The target is the Type I restriction enzyme R protein N-terminal domain-containing protein from Pseudomonadota, and the binder is a nanobody.

Target sequence: MSESIGGTLNSVTTQQQEPEPAIALVRLLQQHRFDLSTEKHLQAEIEDVLLKAGITFEREKRLSAGDIPDFLVAGGVVVECKIRDKSRKIEVFKQLQRYAQHPSVSAIVLASNMAMGLPPDINGKPVYAASLSRGWI

Starting nanobody, numbered, like the target, sequentially along the chain: QVKLEESGGGLVQAGGSLRLSCAASGRTDIIFKNGWFRQTPGKERELVAAISVSGSYTHYADSVKGRFTISRDNAKSTVYLQMNSLKPEDTAVYYCAADGGIGSDDYWGPGTQVTVSS

In silico complex, binder last:
Amino acid sequence: MSESIGGTLNSVTTQQQEPEPAIALVRLLQQHRFDLSTEKHLQAEIEDVLLKAGITFEREKRLSAGDIPDFLVAGGVVVECKIRDKSRKIEVFKQLQRYAQHPSVSAIVLASNMAMGLPPDINGKPVYAASLSRGWI
Amino acid sequence: QVKLEESGGGLVQAGGSLRLSCAASGRTDIIFKNGWFRQTPGKERELVAAISVSGSYTHYADSVKGRFTISRDNAKSTVYLQMNSLKPEDTAVYYCAADGGIGSDDYWGPGTQVTVSS
Repeated sequence: MSESIGGTLNSVTTQQQEPEPAIALVRLLQQHRFDLSTEKHLQAEIEDVLLKAGITFEREKRLSAGDIPDFLVAGGVVVECKIRDKSRKIEVFKQLQRYAQHPSVSAIVLASNMAMGLPPDINGKPVYAASLSRGWI
Repeated sequence: QVKLEESGGGLVQAGGSLRLSCAASGRTDIIFKNGWFRQTPGKERELVAAISVSGSYTHYADSVKGRFTISRDNAKSTVYLQMNSLKPEDTAVYYCAADGGIGSDDYWGPGTQVTVSS
């Protein structure tokens, strides 16, 4: 039925606000450590985390010609992977802005080790940073 | 909660091969990835190879690429390190490791000595 976790605003009794899927994803990702040497390796390990957790997603689904998120998790949550010093912050932000334009996107998670500020939403879609920890590599 | 035990170490001539095994028992369902580390006296333990629980991702230290192969058999909860073209520089205690995923605990075996004679 519901997986209850705090993370959403106030609630009313029976119409209880469940934790947003995006918040649950951020918490899950931050509980793991990852290979942060390349985006390819990071994506592979995030995929393993999602599979082990039983989370449904699509890899690299084309939303449009230039908008291909690394992961589109069921419910419309984008997970985009970035490694510090591999992309410019402004280009990352522009990419998230493009994803936020799509009706199929409900929330955005930036999974990264970048020290990057994000607004709380873009185009009415909540935006979260999952600050990843480096594992053995 | 996860117990690891290595086997297969020993003495081998340079150019030879050895296959290390690491048997996991206990809460093996929590393992996110496995690896092999090695350590020589006076040096820090270094990662040699790692493999994800699915087997879809592997990593090798530059010093062993092309010579060592990590693999796993999930039915036996066992991880292997095939070491070919061994060099005296490969002499070390080899440790099996597991990353417990959630909680980020590392689990370690007691180690097995590999000695490569010239």

The structures and the judgements of binding below are all computed; they reflect how good each interface is predicted to be, and no experiment stands behind them.

## Trial 1: K33S, S52R, S54R, D106E

This trial makes four changes to the starting nanobody: K33S in CDR1, S52R and S54R in CDR2, and D106E in CDR3. Together they are predicted to impair binding severely, so the starting design remains the running best.

In that design, binder Lys33 forms a salt bridge with target Glu45 and packs against target Trp136. Ser54 hydrogen-bonds to target Asp48, which Ser52 only grazes. Asp106 pairs with target Arg33 and also hydrogen-bonds to Trp136. The model finds no placement of the variant that it trusts, so its new contacts cannot be read. One plausible cost is the charge lost at position 33, since serine cannot pair with Glu45. The new arginines could in principle attract Asp48, but any such benefit does not rescue the set.

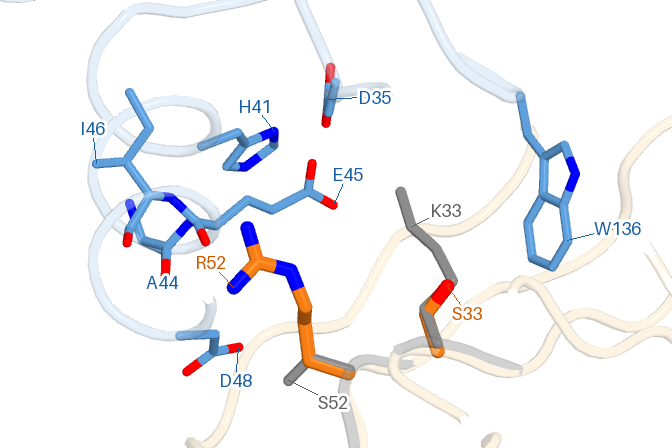
Changes K33S and S52R laid onto the earlier design's pose, with the old side chains in gray, the new ones in orange and target residues, including Glu45, Asp48 and Trp136, in blue. The close-ups each come from a single predicted structure, whose polar contacts are dashed; a bond that most other predictions lack is treated as absent in the text.

## Trial 2: D29T, I31L, G101L

Two CDR1 changes, D29T and I31L, join G101L in CDR3. The variant ranks lower than the running best, by a plain margin but not a drastic one, and is not carried forward.

Binder residues 29 and 31 both hold target Lys52 through backbone hydrogen bonds, and both bonds survive the new side chains. Gly101 lies close to target Gln31 and His32 with little real contact; Leu101 packs against both. The neighboring Gly100 and Ile102 also gain contacts, with Arg33 and with Gln31 and Arg33 respectively. On paper the interface grows, so the contacts do not explain the lower rank.

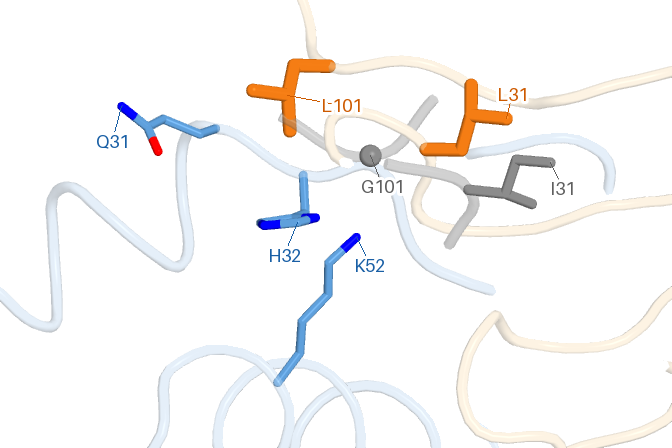
Changes I31L and G101L, shown with target residues Gln31, His32 and Lys52.

## Trial 3: Y57I

A single change, Y57I, replaces an aromatic side chain in CDR2 with a smaller aliphatic one. The model expects it neither to help nor to hurt, and the running best stays in place.

Tyr57 packs against target His41, Glu45 and Ile137. Ile57 keeps Glu45, picks up Ala44 and gives up the other two, while binder Leu47 also loses its contact with Ile137. Elsewhere, binder Ile102 gains a backbone-to-backbone hydrogen bond with target Gln31 and packs on Arg33. These gains and losses may simply offset one another. Because the change is made alone, it suggests that the tyrosine ring is not indispensable in this context.

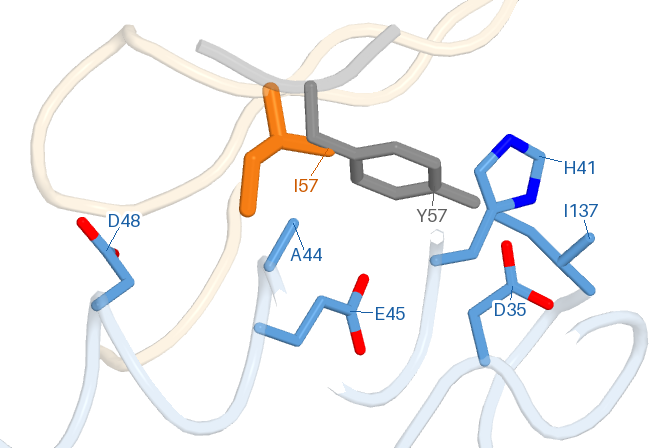
Change Y57I, shown with target residues including His41, Ala44, Glu45 and Ile137.

## Trial 4: G101D

G101D puts an acidic side chain in CDR3, near target Gln31 and His32. It is predicted to leave binding about where it was, and the running best is unchanged.

Gly101 has only a slight contact with those two target residues. Asp101 hydrogen-bonds to target Arg33, but through its backbone, not through its new carboxylate. Binder Ile102 again gains its backbone bond with Gln31 and its packing on Arg33. An acid near an arginine sounds favorable, yet no salt bridge appears, which may be why the added charge brings no visible benefit.

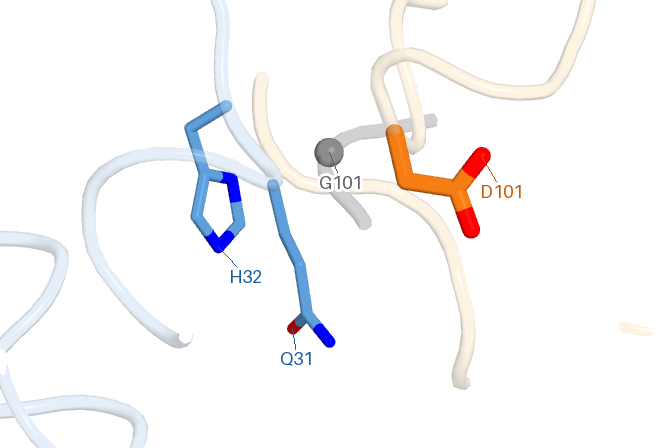
Change G101D, shown with target residues Gln31 and His32.

## Trial 5: S56K, Y57K, S104W

Here S56K and Y57K place two lysines side by side in CDR2, and S104W puts a large aromatic residue in CDR3. The variant is much less likely to bind, by the model, and is set aside.

Before the changes, Ser56 scarcely meets target Asp48, Tyr57 packs on His41, Glu45 and Ile137, and Ser104 packs on Arg33. Afterwards the predicted pose is too uncertain to interpret. Loss of the tyrosine ring is unlikely to be the whole story, because Y57I alone is neutral. The far greater bulk of tryptophan at position 104 is one possible cause, though the trial does not isolate it.

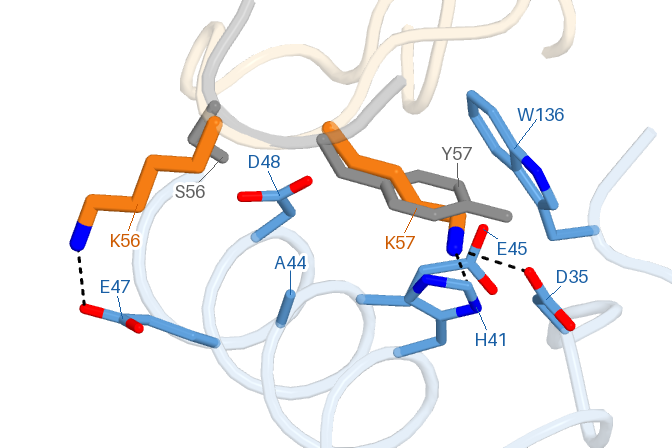
Changes S56K and Y57K, shown with target residues including His41, Glu45 and Asp48.

## Trial 6: G35D, S54R, S56Y, S104I

The changes are G35D in CDR1, S54R and S56Y in CDR2, and S104I in CDR3. As a set they are expected to hurt binding badly, and the starting design is still the running best.

Gly35 sits lightly against target Trp136. Ser54 hydrogen-bonds to Asp48, Ser56 is near that same acid, and Ser104 packs on Arg33. None of these contacts can be followed into the variant, whose placement the model does not trust. Asp35 would bring a charge and extra size next to an aromatic side chain, a plausible penalty, but the other three changes could matter as much.

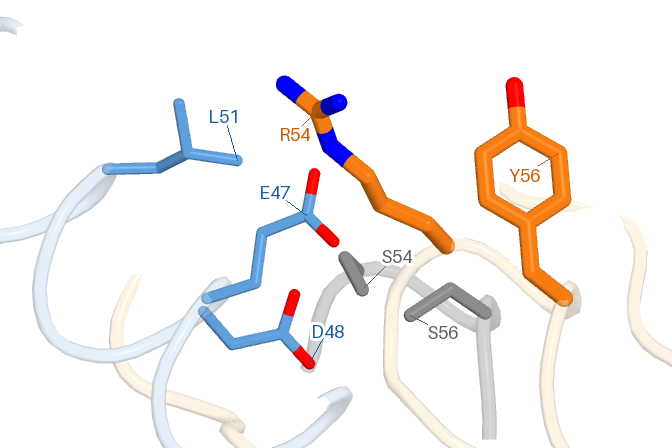
Changes S54R and S56Y, shown with target residues Glu47, Asp48 and Leu51.

## Trial 7: N34M, D99Q, I102P

N34M alters CDR1, while D99Q and I102P alter CDR3. The combination is predicted to improve binding, and all three changes are carried forward in a new running best.

Asp99 begins with a salt bridge to target Arg33 and packing on Trp136. Gln99 keeps the packing and replaces the salt bridge with a hydrogen bond from its side chain to the backbone of Arg33. Pro102 packs on target Gln31, where Ile102 made only slight contact, and Met34 touches Trp136 as lightly as Asn34 did. A neutral, polar glutamine appears able to serve at position 99 without a full charge. Which of the three changes brings the gain is not resolved.

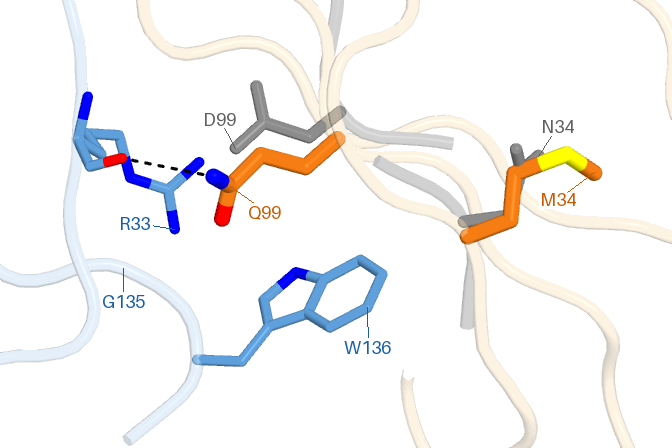
Changes N34M and D99Q, shown with target residues Arg33, Gly135 and Trp136.

## Trial 8: F32W, G35S, Y57W

This trial enlarges two aromatic residues, with F32W in CDR1 and Y57W in CDR2, and adds G35S in CDR1. The variant ranks far lower than the running best, which stands.

In the running best, Phe32 packs on target His32, Val49 and Lys52. Tyr57 hydrogen-bonds to target Asp35 and packs on His41 and Glu45, while Gly35 lightly meets Trp136. The model offers no dependable pose for the variant. Tryptophan is aromatic too, so the likelier difficulty is its size, although G35S may also contribute.

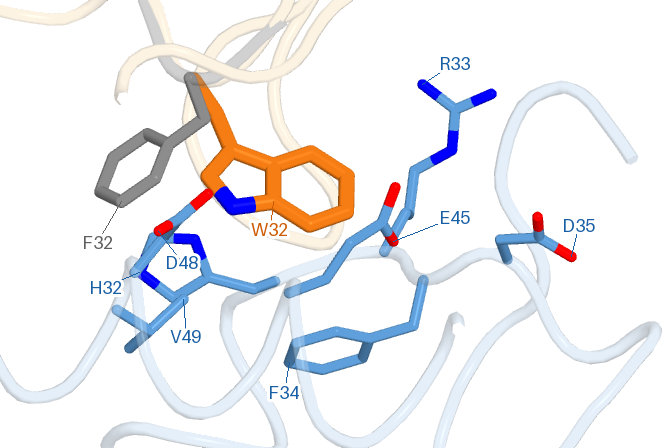
Change F32W laid onto the earlier design's pose, with target residues including His32, Val49 and Lys52.

## Trial 9: F32H, A50L, Y57H, A97L

Histidine replaces two aromatic residues, through F32H and Y57H, and leucine replaces two alanines, through A50L in CDR2 and A97L in CDR3. The model considers this variant far less likely to bind, and nothing is carried forward.

Ala50 and Ala97 both pack against target Trp136. Phe32 covers His32, Val49 and Lys52, and Tyr57 retains its contacts with Asp35, His41 and Glu45. With the variant's position unsettled, no replacement contact can be claimed. The bulkier leucines may crowd the Trp136 site, but the histidine changes are equally open to blame.

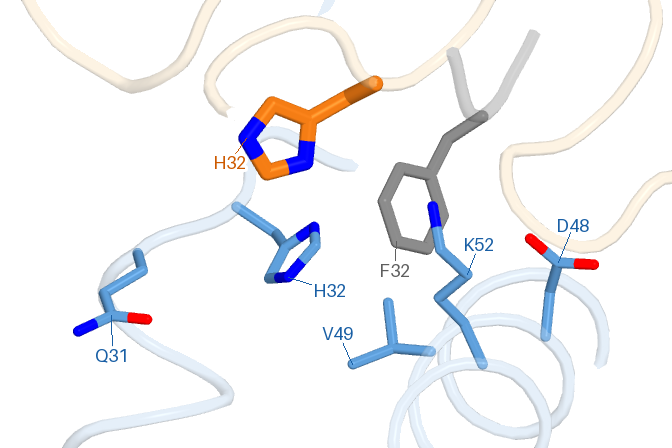
Change F32H, shown with target residues including His32, Asp48, Val49 and Lys52.

## Trial 10: F32Y, S56G, Q99R, G101S

The changes are F32Y in CDR1, S56G in CDR2, and Q99R and G101S in CDR3. They are predicted to impair binding by a large margin, so the design from Trial 7 remains the running best.

This time the new contacts can be read. Tyr32 packs on target His32, Asp48 and Lys52, and its side chain hydrogen-bonds to the backbone of Arg33, but the contact with Val49 is gone. Gly56 loses serine's hydrogen bond to Asp48. Ser101 packs on His32. Arg99 still packs on Trp136, yet it gives up glutamine's bond to the Arg33 backbone and brings a second positive charge close to Arg33. Repulsion between those like charges is a reasonable explanation, though not an isolated one.

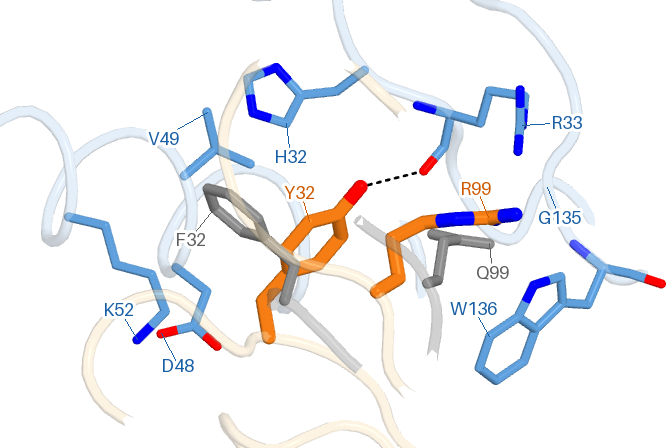
Changes F32Y and Q99R, shown with target residues including His32, Arg33 and Trp136.

## Trial 11: F32Y, S56G, Q99K

F32Y and S56G appear again, now with Q99K and without a change at position 101. Binding is again expected to suffer greatly, and the running best is kept.

Tyr32 hydrogen-bonds through its side chain to the Arg33 backbone and packs on target Glu45, Asp48 and Val49. Gly56 again lacks a steady contact, and Ser52 also loses its hydrogen bond to Asp48. Binder Lys33 gains a salt bridge with target Asp35, while Tyr57 exchanges Glu45 for Lys40. Lys99 packs on Gly135 and Trp136 but, like arginine, sets a positive charge near Arg33. The same repulsion may be at work; F32Y and S56G, present both times, remain possible causes.

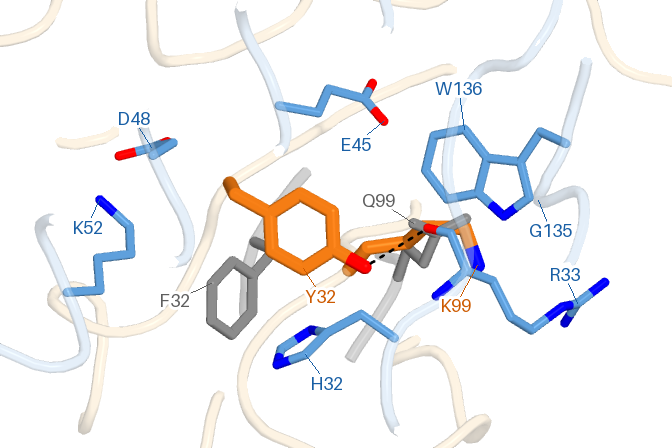
Changes F32Y and Q99K, shown with target residues including Arg33, Glu45 and Trp136.

## Trial 12: S104P

S104P is a lone change in CDR3. It is predicted to improve binding, and proline enters the running best.

Ser104 hydrogen-bonds to target Arg33 through its backbone, and Pro104 preserves that bond. Two more backbone hydrogen bonds appear nearby: binder Gly101 to target Lys52, and binder Asp105 to Arg33. Proline's ring restricts its own backbone, which may help this loop hold a favorable shape. With no other change present, the predicted gain belongs to S104P in this context.

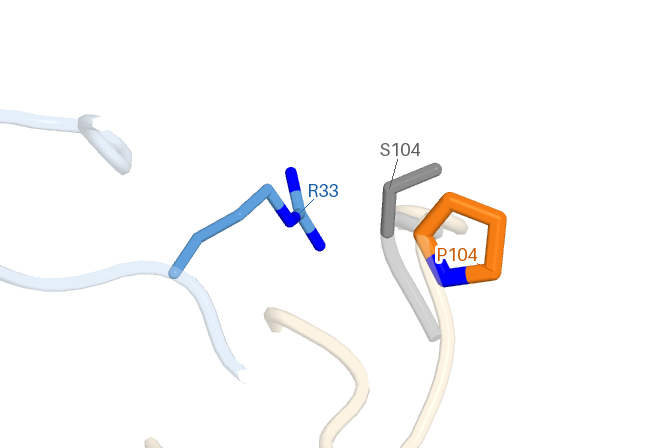
Change S104P, shown with target residue Arg33.

## Trial 13: I31T, P102Y, D105Y

I31T changes CDR1, and P102Y and D105Y place two tyrosines in CDR3. The variant ranks far below the running best and is not adopted.

Ile31 and Asp105 make backbone hydrogen bonds to target Lys52 and Arg33 respectively, and Pro102 packs on Gln31 and His32. No reliable pose shows what becomes of them. The added bulk of two tyrosines in a loop that already fits closely may be the problem, but I31T cannot be excluded.

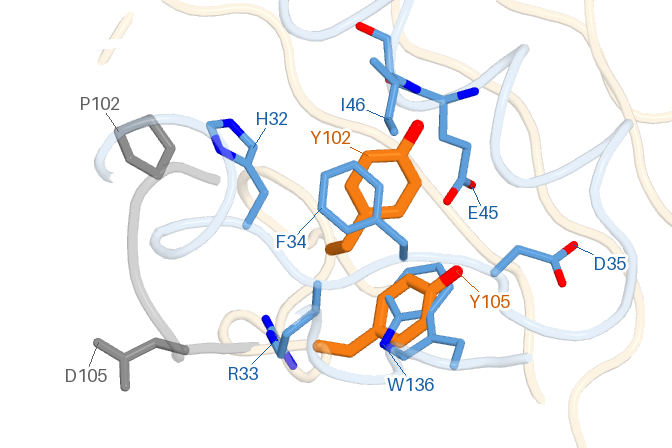
Changes P102Y and D105Y laid onto the earlier design's pose, with target residues including His32, Arg33 and Trp136.

## Trial 14: S52G, S54T, T58I, G103T

Three CDR2 changes, S52G, S54T and T58I, accompany G103T in CDR3. Together they are expected to help, and all four join the running best.

Gly52 gives up serine's hydrogen bond to target Asp48. Thr54 keeps its own bond to that residue and adds packing on Asp48 and Leu51. Ile58 makes slight contact with His41, while Thr103 loses a backbone bond with Gln31. Phe32 now packs on Asp48, and Lys33 adds a side-chain bond to the Arg33 backbone and packing on Glu45. In exchange, Gln99 loses its bonds to the backbones of Arg33 and Trp136, and Gly100 loses one to Arg33. Threonine's extra methyl group plausibly favors the contact with Leu51, but the gain belongs to the set.

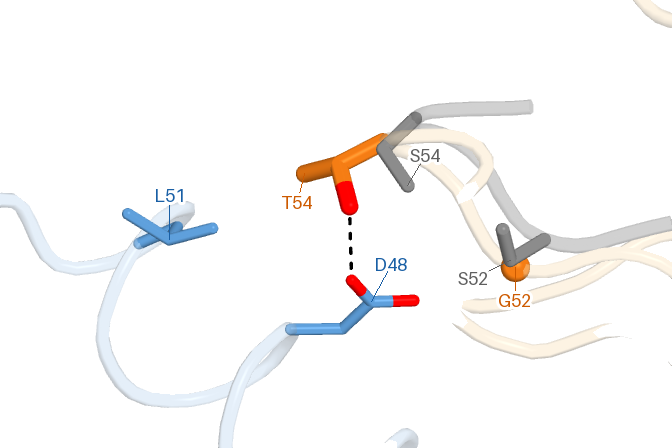
Changes S52G and S54T, shown with target residues Asp48 and Leu51.

## Trial 15: I31Y, F32Y, G52R

I31Y and F32Y put adjacent tyrosines in CDR1, and G52R adds a positive charge in CDR2. The trio is predicted to impair binding severely, leaving the running best as it was.

Arg52 does form a salt bridge with target Asp48, and Tyr31 gains a backbone bond to Lys52. Tyr32 hydrogen-bonds to His32 but loses phenylalanine's packing on target Phe34 and Glu45. Lys33 also loses its bond to the Arg33 backbone and its packing on Glu45. Tyrosine's added polarity may suit this spot less well than phenylalanine, and one new salt bridge evidently does not make up for the whole set of changes.

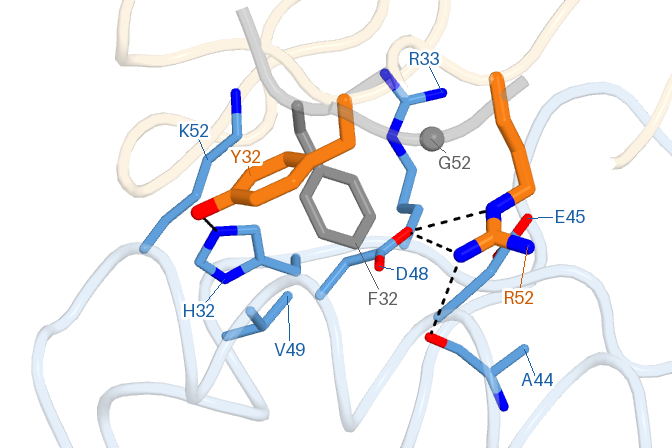
Changes F32Y and G52R, shown with target residues including His32, Glu45, Asp48 and Val49.

## The overall best design

The best design is the one reached in Trial 14. The model ranks it far above the starting nanobody.

Final nanobody sequence: QVKLEESGGGLVQAGGSLRLSCAASGRTDIIFKMGWFRQTPGKERELVAAIGVTGSYIHYADSVKGRFTISRDNAKSTVYLQMNSLKPEDTAVYYCAAQGGPTPDDYWGPGTQVTVSS

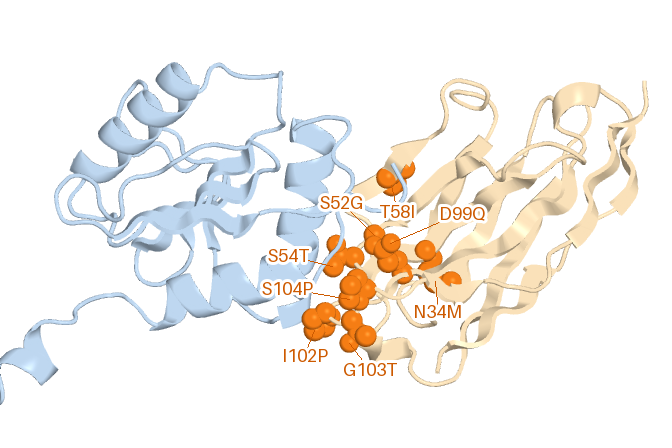
The whole final complex, with the target in pale blue, the binder in pale orange and the side chains that differ from the start as orange spheres.

## What this target wants from a binder

The predictions favor a compact, mostly nonpolar contact around target Trp136 and Ile137, framed by polar contacts to Arg33, Glu45 and Asp48. Binder Phe37, Leu47, Ala50 and Ala97 supply much of the nonpolar part. Keeping the two alanines small is prudent, though leucine was tried there only alongside other changes.

In CDR1, position 32 favors phenylalanine: tryptophan, histidine and tyrosine all occur only in sets that rank far lower. Lys33 suits acidic Glu45, and Gly35 is best left small, with the same caution about combined changes.

In CDR2, threonine at 54 and glycine at 52 belong to a favorable set, whereas arginine at either position appears only in poor ones, even when it pairs with Asp48. Ser56 is worth keeping. Tyr57 makes good contacts, but isoleucine alone is predicted to do about as well.

In CDR3, proline at 104 has the clearest support, and proline at 102 belongs to a favorable set. Position 99 favors neutral glutamine; lysine and arginine risk repelling Arg33. Asp106 offers the opposite charge and merits keeping. Above all, the predictions advise against judging a change by contacts gained: several variants add them and still rank lower.